The binder, a 78-residue minibinder, covers a mixed surface of helix, strand and loop, where nonpolar side chains lie among charged ones. Its target is the microcin J25-processing protein McjB C-terminal domain-containing protein of Sandaracinus amylolyticus.

Target sequence: MRYVALRIELAHRYRSDPLDALLTSLDGSSRRVPATREDVAEAIRLGERVARHWPVGSDTCLFRALARYALLHEAGHAPRFVMGIDEDDVAKGHAWVELAGVPFLEPRSPRFRRTLEHPPRA

Starting binder sequence: MELKLGKLIIKIDDKGEVELHSDPPPSDGKLSDKMKEQIAEVILDIVLKKAKKYKIKSKTKKKLLKKLIKFVDKIEFP

Predicted complex (target, then binder):
Amino acid sequence: MRYVALRIELAHRYRSDPLDALLTSLDGSSRRVPATREDVAEAIRLGERVARHWPVGSDTCLFRALARYALLHEAGHAPRFVMGIDEDDVAKGHAWVELAGVPFLEPRSPRFRRTLEHPPRA
Amino acid sequence: MELKLGKLIIKIDDKGEVELHSDPPPSDGKLSDKMKEQIAEVILDIVLKKAKKYKIKSKTKKKLLKKLIKFVDKIEFP
């Protein structure tokens, strides 16, 4: 399963590289495994369920968003990695992925003040 | 002045000296210096909007930003 292989690869790099270097590296990857948005969503749902029983990488929203970003990019989409903070408690952060400005596989709409996006807006 | 943004407490005295108080979580070390600066600037904007009536001076803004960059390591992404 491509998701599991990707998660293993990312887990190794996640230990050693800063996040922006990882995101830039993913942008430069030539690997393409074309899939529809719905096929990617299903693969991620299944793969995240598997990961709960065989934890590879981190169990955080940062790592989850990174893995989703990587698979969407590999599948030929144009994902955006987003980080935000809670304006009322700035120690609370969240990270997620968007397609065409719409949060992808988020249980609810994120209500965080955006702090950075990858790729950056012009 | 004193401003609370959840667990973060910001104190600025009459001389413009800045203190930040928060419970320290473990640092993960995933954010580059560039990312920390971007996040800290957003927090600074939130602070300046909430503390608008105090008209915080430029030197104090720089001190606050420097301390906020260090605070970014304590933000949780659970």
């Amino acid at each position: 399963m491509r998701y599991v292989a990707l998660r293993i690869e990312l887990a190794h790099r996640y230990r050693s590289d800063p996040l922006d270097a990882l995101l830039t590296s993913l942008d430069g990857s030539s690997r393409r495994v074309p899939a529809t948005r719905e096929d990617v969503a299903e693969a991620i749902r299944l793969g995240e369920r598997v990961a709960r029983h065989w934890p590879v990488g981190s169990d955080t929203c940062l790592f989850r968003a990174l893995a989703r970003y990587a698979l969407l990019h590999e599948a030929g989409h144009a994902p955006r990695f987003v980080m935000g903070i809670d304006e009322d408690d700035v120690a609370k952060g969240h990270a997620w992925v968007e397609l065409a400005g719409v949060p992808f596989l988020e249980p609810r709409s994120p209500r965080f003040r955006r702090t950075l996006e990858h790729p950056p807006r012009a | 002045m004193e401003l609370k943004l959840g667990k973060l407490i910001i104190k600025i005295d009459d001389k413009g000296e800045v203190e930040l108080h928060s419970d320290p979580p473990p640092s993960d070390g995933k954010l580059s210096d560039k990312m920390k600066e971007q996040i800290a600037e957003v927090i600074l904007d939130i602070v300046l909007k909430k503390a608008k009536k105090y008209k915080i001076k430029s030197k104090t803004k720089k001190k606050l930003l420097k301390k906020l960059i260090k605070f970014v390591d304590k933000i949780e992404f659970p």

All structures and mutational effects are computed rather than measured. Each design is built on, and compared with, the best one so far, called the incumbent.

## Design 1

After G6S, the binder is predicted to hold the target more loosely than the incumbent does. Serine rests against target D89, but the backbone hydrogen bond to target D88 disappears, as do those from binder L5 and K7. This loop may need glycine's flexibility.

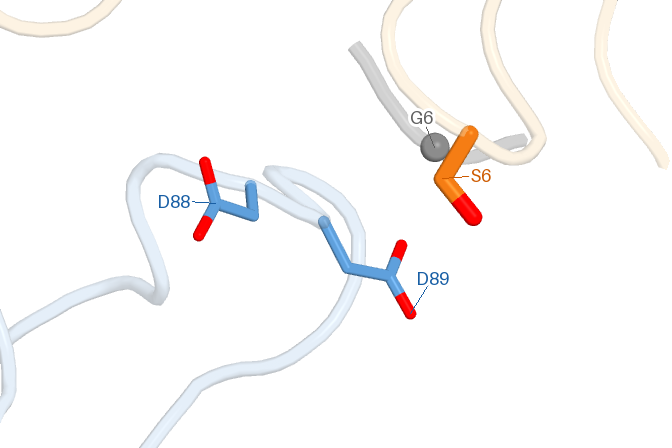
G6S beside target D88 and D89, with the old side chain in gray, the new in orange and target residues in blue. Only one of the repeated predictions is pictured each time, with dashes for its possible hydrogen bonds; the description keeps to bonds found in a majority of the models.

## Design 2

Upon K7E, K34R, K74P and E76D, the complex is predicted to form less readily. Binder position 7 loses its hydrogen bond to target D89, and position 76 its backbone pairing with target A91 and G93. The neighboring proline may distort the tail, though no mutation is isolated.

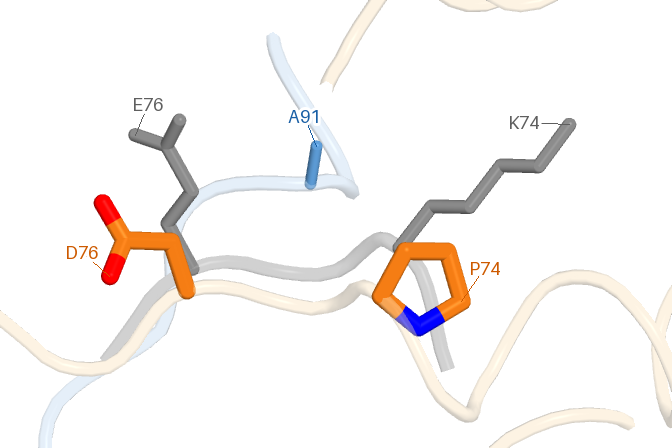
E76D and K74P near target A91.

## Design 3

Together, K7D and I39T are expected to leave the complex about as strong. Threonine keeps contact with target T115 but not L116, and aspartate scarcely reaches target D89. A new salt bridge from binder K50 to target D88 may compensate.

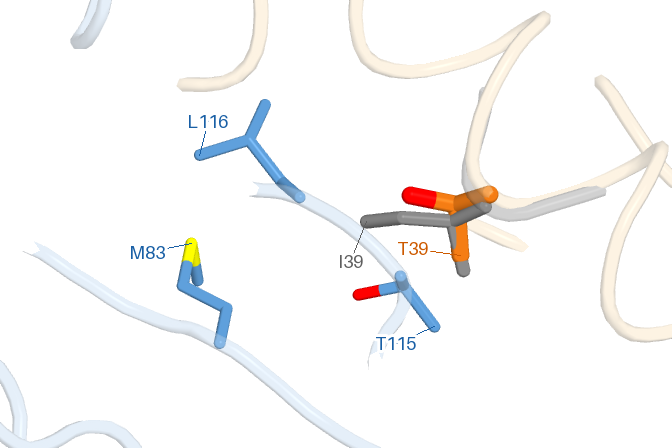
I39T with target M83, T115 and L116.

## Design 4

The I75K variant seems, in the model, to bind less strongly than the incumbent. Isoleucine lies against target I85 and A91, whereas lysine finds no stable partner. A charged side chain probably suits this nonpolar patch poorly.

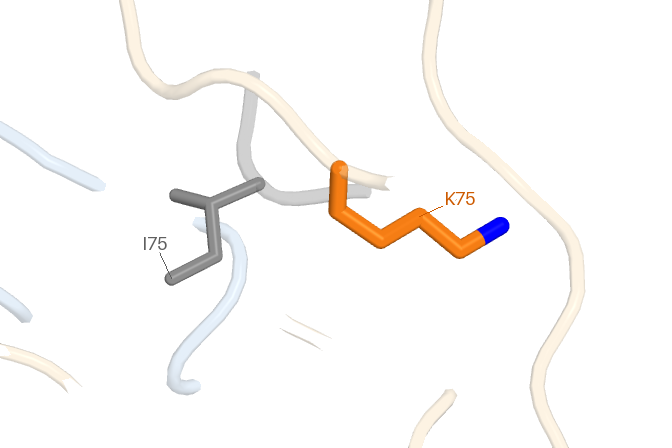
I75K, with the old binder overlaid on the new pose and no target residue near enough to draw.

## Design 5

The complex with the E76Q, F77Y variant is predicted to be tighter, and this design becomes the incumbent. Glutamine retains the backbone pairing with target A91 and G93 while removing a negative charge near an acidic target loop. Tyrosine keeps phenylalanine's packing against target L62, M83, G93 and H94, though not C61. Either mutation could be responsible.

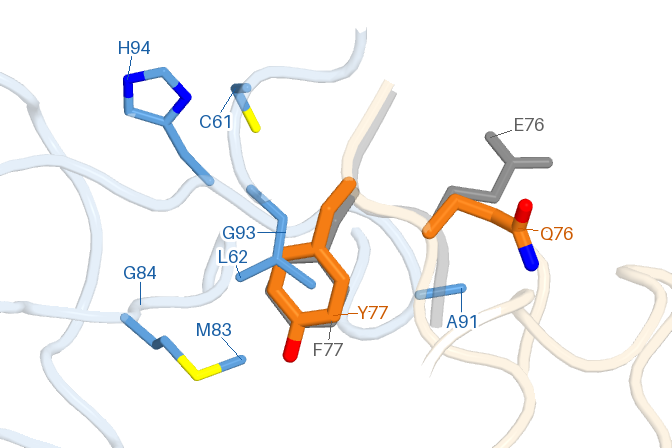
F77Y and E76Q with target C61, L62, M83, A91, G93 and H94.

## Design 6

L5M is predicted to leave the binder about as able to bind, and is not kept. Methionine loses leucine's backbone hydrogen bond to target V90 but still packs there, so another nonpolar side chain appears acceptable.

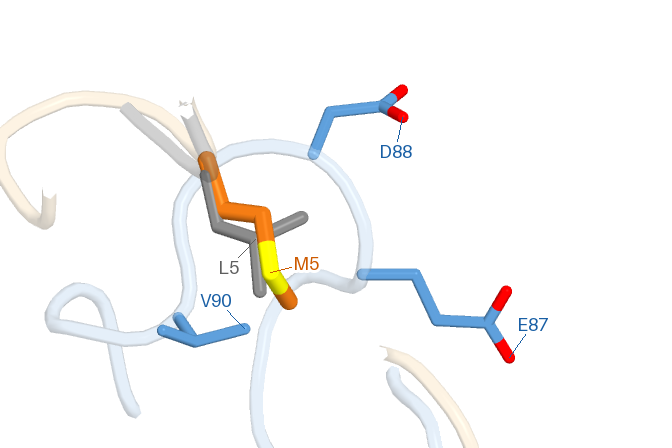
L5M with target E87, D88 and V90.

## Design 7

After I75L and Y77I, the modelled hold on the target is looser. Leucine reaches target A91 but not I85. Isoleucine at binder position 77 retains target L62 but gives up M83, G93 and H94, suggesting that it cannot replace a broad aromatic ring.

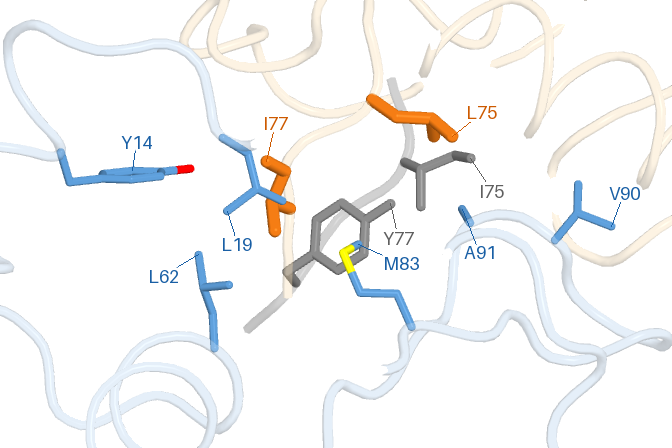
Y77I and I75L near target L62, M83, V90 and A91, with the old binder overlaid on the new pose.

## Design 8

Upon I39K, the complex is expected to form less readily. Lysine touches target T115 as isoleucine does, but binder L5 and K7 lose hydrogen bonds to target V90 and D89. Accommodating a long, charged side chain may shift the binder.

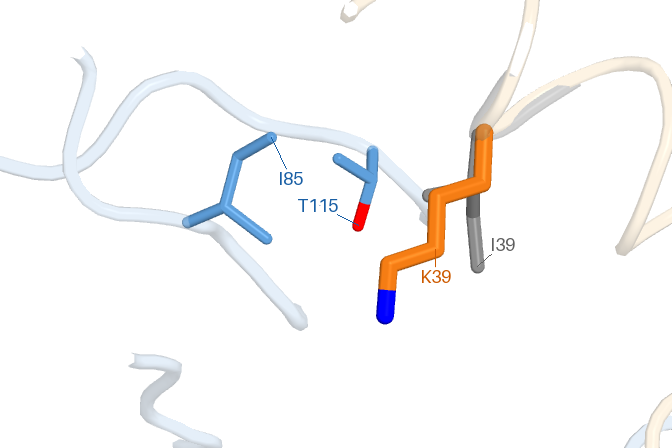
I39K with target I85 and T115.

## Design 9

M35R with I75Q is expected to weaken the complex greatly. Arginine keeps methionine's contact with target L116 but loses L19 and D20. Glutamine leaves target I85 and only grazes A91. Nonpolar packing thus thins at separate sites, and both losses may contribute.

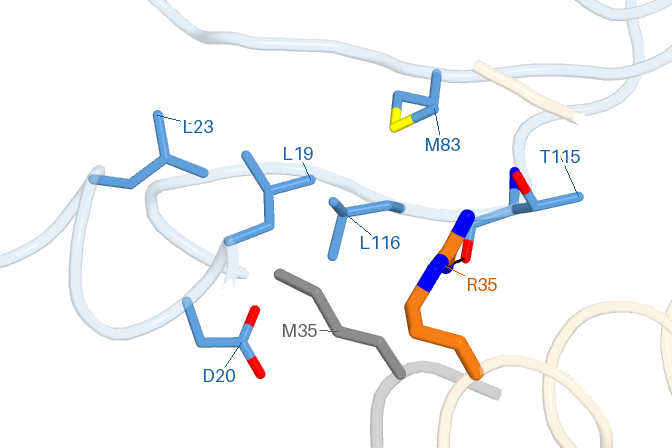
M35R with target L19, D20, M83 and L116.

## Design 10

The S32P, D45E, I46V, F71I variant appears in the prediction to bind less strongly. Proline trades a hydrogen bond to target D20 for packing on P18 and D20, while glutamate preserves the salt bridge to target R113. Valine no longer reaches target I85, and binder position 71 loses target V90 and A91. The smaller side chains may leave gaps.

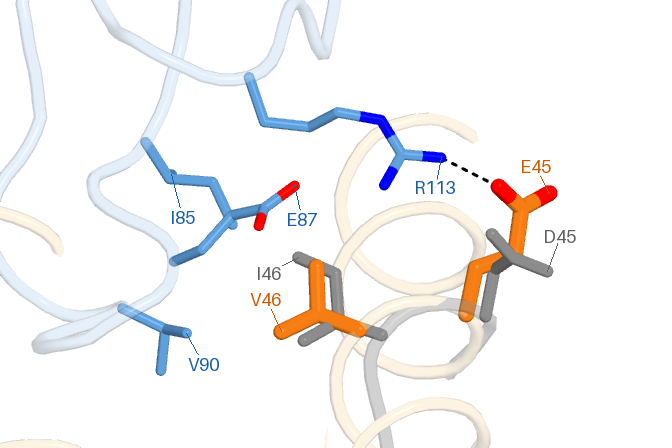
I46V and D45E with target I85, E87, V90 and R113.

## Design 11

The complex with the L5E, K50R variant is computed to be less tight. Arginine keeps the salt bridge to target D88 and adds a hydrogen bond to the E87 backbone. Glutamate still touches target V90 but loses the backbone pairing. Since methionine tolerates that loss, charge beside the acidic target loop is the likelier problem.

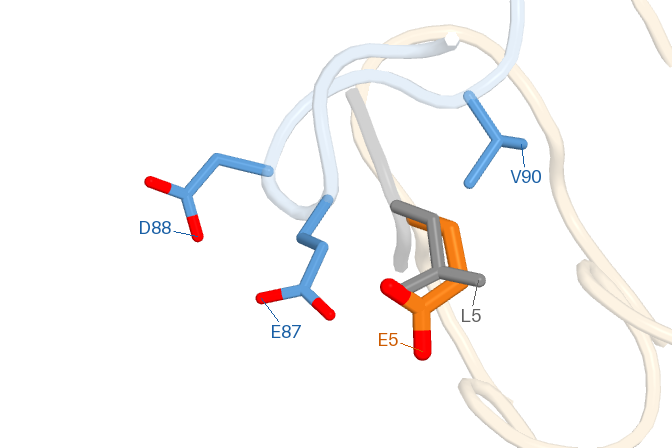
L5E with target E87, D88 and V90.

## Design 12

G29N is predicted to leave the binder better able to bind, and joins the incumbent. Glycine hardly meets target Y14, whereas asparagine packs against both Y14 and L62. The added side chain probably fills unused space.

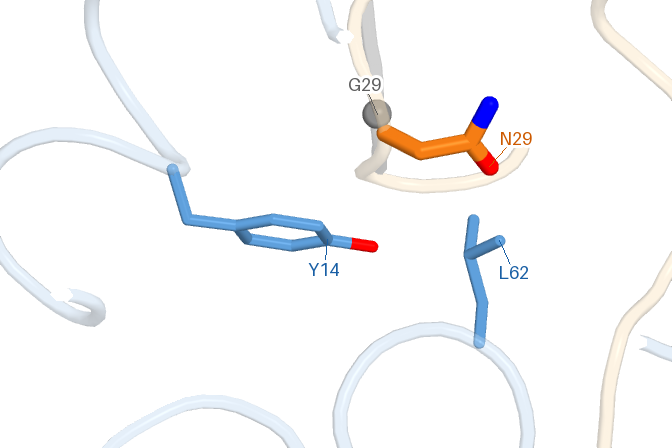
G29N with target Y14 and L62.

## Design 13

After K7A, P24A, L31F and M35Q, the binder is predicted to hold the target more tightly, and all four are carried forward. Phenylalanine extends leucine's contact with target L19 to M83 and L116. Glutamine gives up target L19 but hydrogen-bonds to the D20 backbone. The alanines change little, and binder N29 and Y77 lose target L62. Fuller packing and the new hydrogen bond are plausible causes, though neither is isolated.

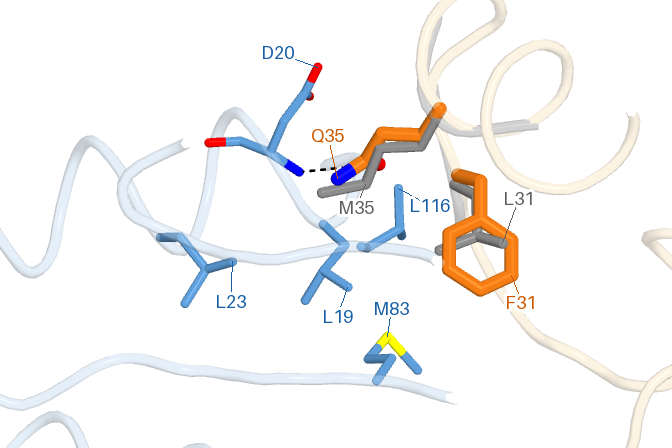
M35Q and L31F with target L19, D20, M83 and L116.

## Design 14

Upon K49A, the modelled complex forms about as readily, and the incumbent stands. Alanine removes a positive charge near target R113, but binder D45 loses its salt bridge to that arginine. The effects may cancel.

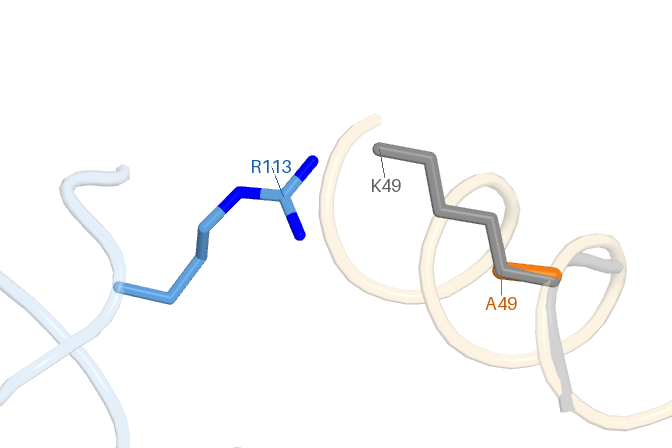
K49A near target R113.

## Design 15

S32D, D45S, F71M and Q76K together are expected to weaken the complex. Aspartate replaces a hydrogen bond to target D20 with a like-charge pairing, and serine reduces the target R113 salt bridge to a hydrogen bond. Methionine loses target V90 and A91, while lysine preserves the tail's backbone pairing. Any of the first three could be costly.

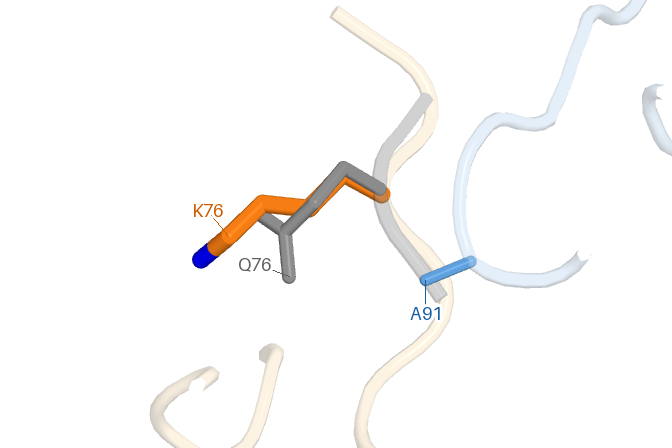
Q76K near target A91.

## Design 16

The D45T, F71L variant seems, by prediction, to bind less strongly. Threonine loses the salt bridge to target R113, and leucine lacks phenylalanine's contact with target V90 and A91. Every replacement of binder F71 loses this packing, but each accompanies a D45 mutation, so their effects remain entangled.

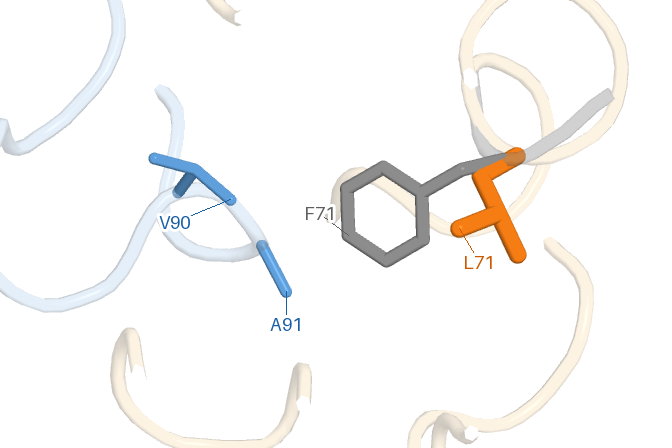
F71L near target V90 and A91.

## Design 17

The complex with the Q38Y, I39H, V42E, Q76E variant is predicted to be far less tight. Histidine adds a hydrogen bond to target T115, E42 forms a salt bridge with target R113, and E76 keeps its backbone pairing. Binder positions 31 and 38, however, lose target L116. The contacts do not fully explain so large a drop, though burying polar groups may be costly.

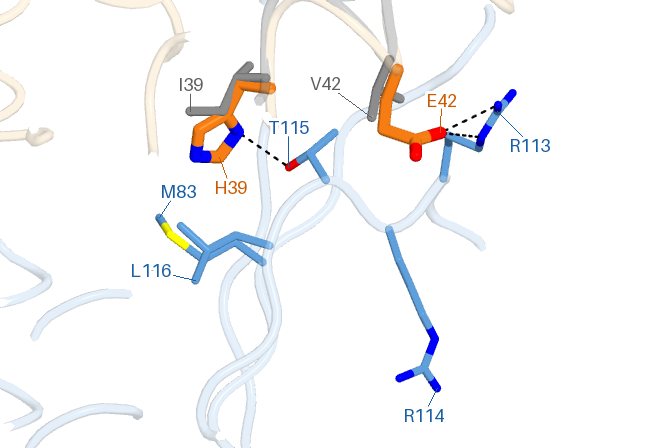
I39H and V42E with target M83, R113, T115 and L116.

## Design 18

Q35L, I39A, K74R and P78N are expected to leave the binder about as able to bind, and are not kept. Leucine exchanges the hydrogen bond to target D20 for packing on L19, while alanine retains target T115 but loses L116. Arginine remains peripheral, and asparagine preserves the backbone bond to target C61. Gains and losses may balance.

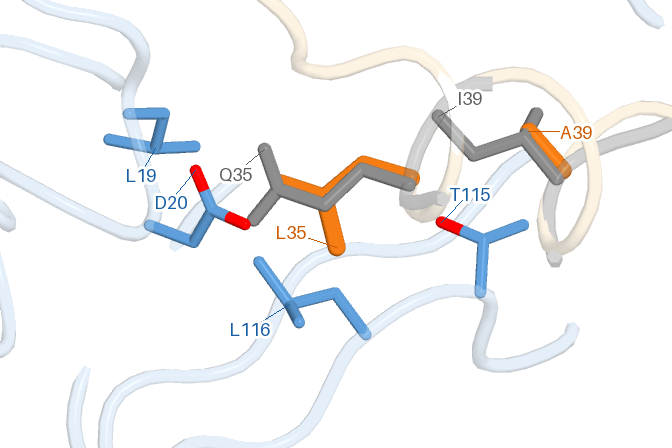
Q35L and I39A with target L19, D20, T115 and L116.

## Design 19

After F31W, the predicted hold on the target is looser. Tryptophan meets the same target residues as phenylalanine, L19, M83 and L116, so the contacts offer no explanation. The larger ring may fit less well.

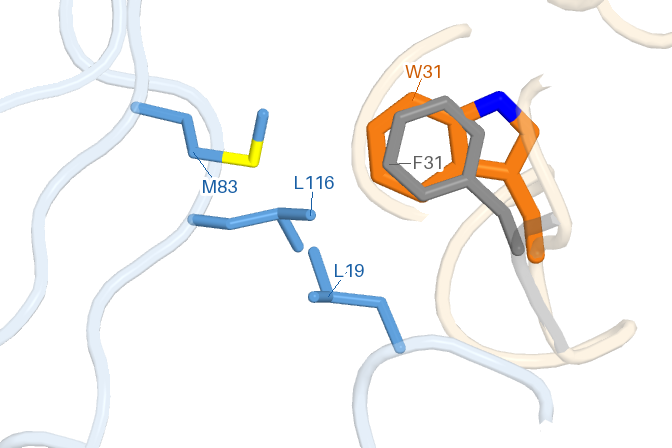
F31W with target L19, M83 and L116.

## Final design and target preferences

Design 13 is the best overall and is predicted to bind far better than the starting binder. It carries K7A, P24A, G29N, L31F, M35Q, E76Q and F77Y.

Final binder sequence: MELKLGALIIKIDDKGEVELHSDAPPSDNKFSDKQKEQIAEVILDIVLKKAKKYKIKSKTKKKLLKKLIKFVDKIQYP

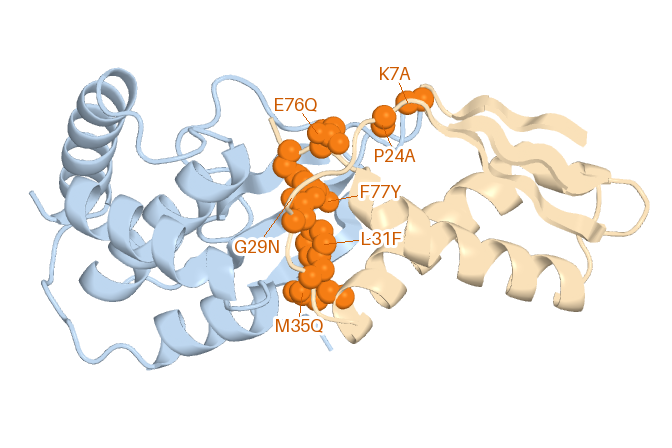
The final complex, with the target in pale blue, the binder in pale orange and mutated side chains as orange spheres.

The predictions favor nonpolar packing framed by backbone hydrogen bonds. Against target L19, M83 and L116, they prefer phenylalanine to tryptophan at binder position 31, with glutamine or leucine nearby at 35. They favor asparagine over glycine at 29, although its contacts do not persist in the final model.

Along target I85, V90 and A91, the favored binder residues are leucine or methionine at 5, isoleucine at 46 and 75, and phenylalanine at 71. An aromatic ring at 77 covers target M83, G93 and H94. Binder G6 and Q76 pair with the target backbone, while S32, D45 and K50 complement target D20, R113 and D88. Much of this evidence comes from combined mutations.

The predictions disfavor serine at binder position 6 and lysine at 39 or 75, although smaller uncharged residues at 39 appear tolerable. Less certainly, they argue against acidic residues at 5 or 32, and against trading nonpolar packing for extra polar contacts.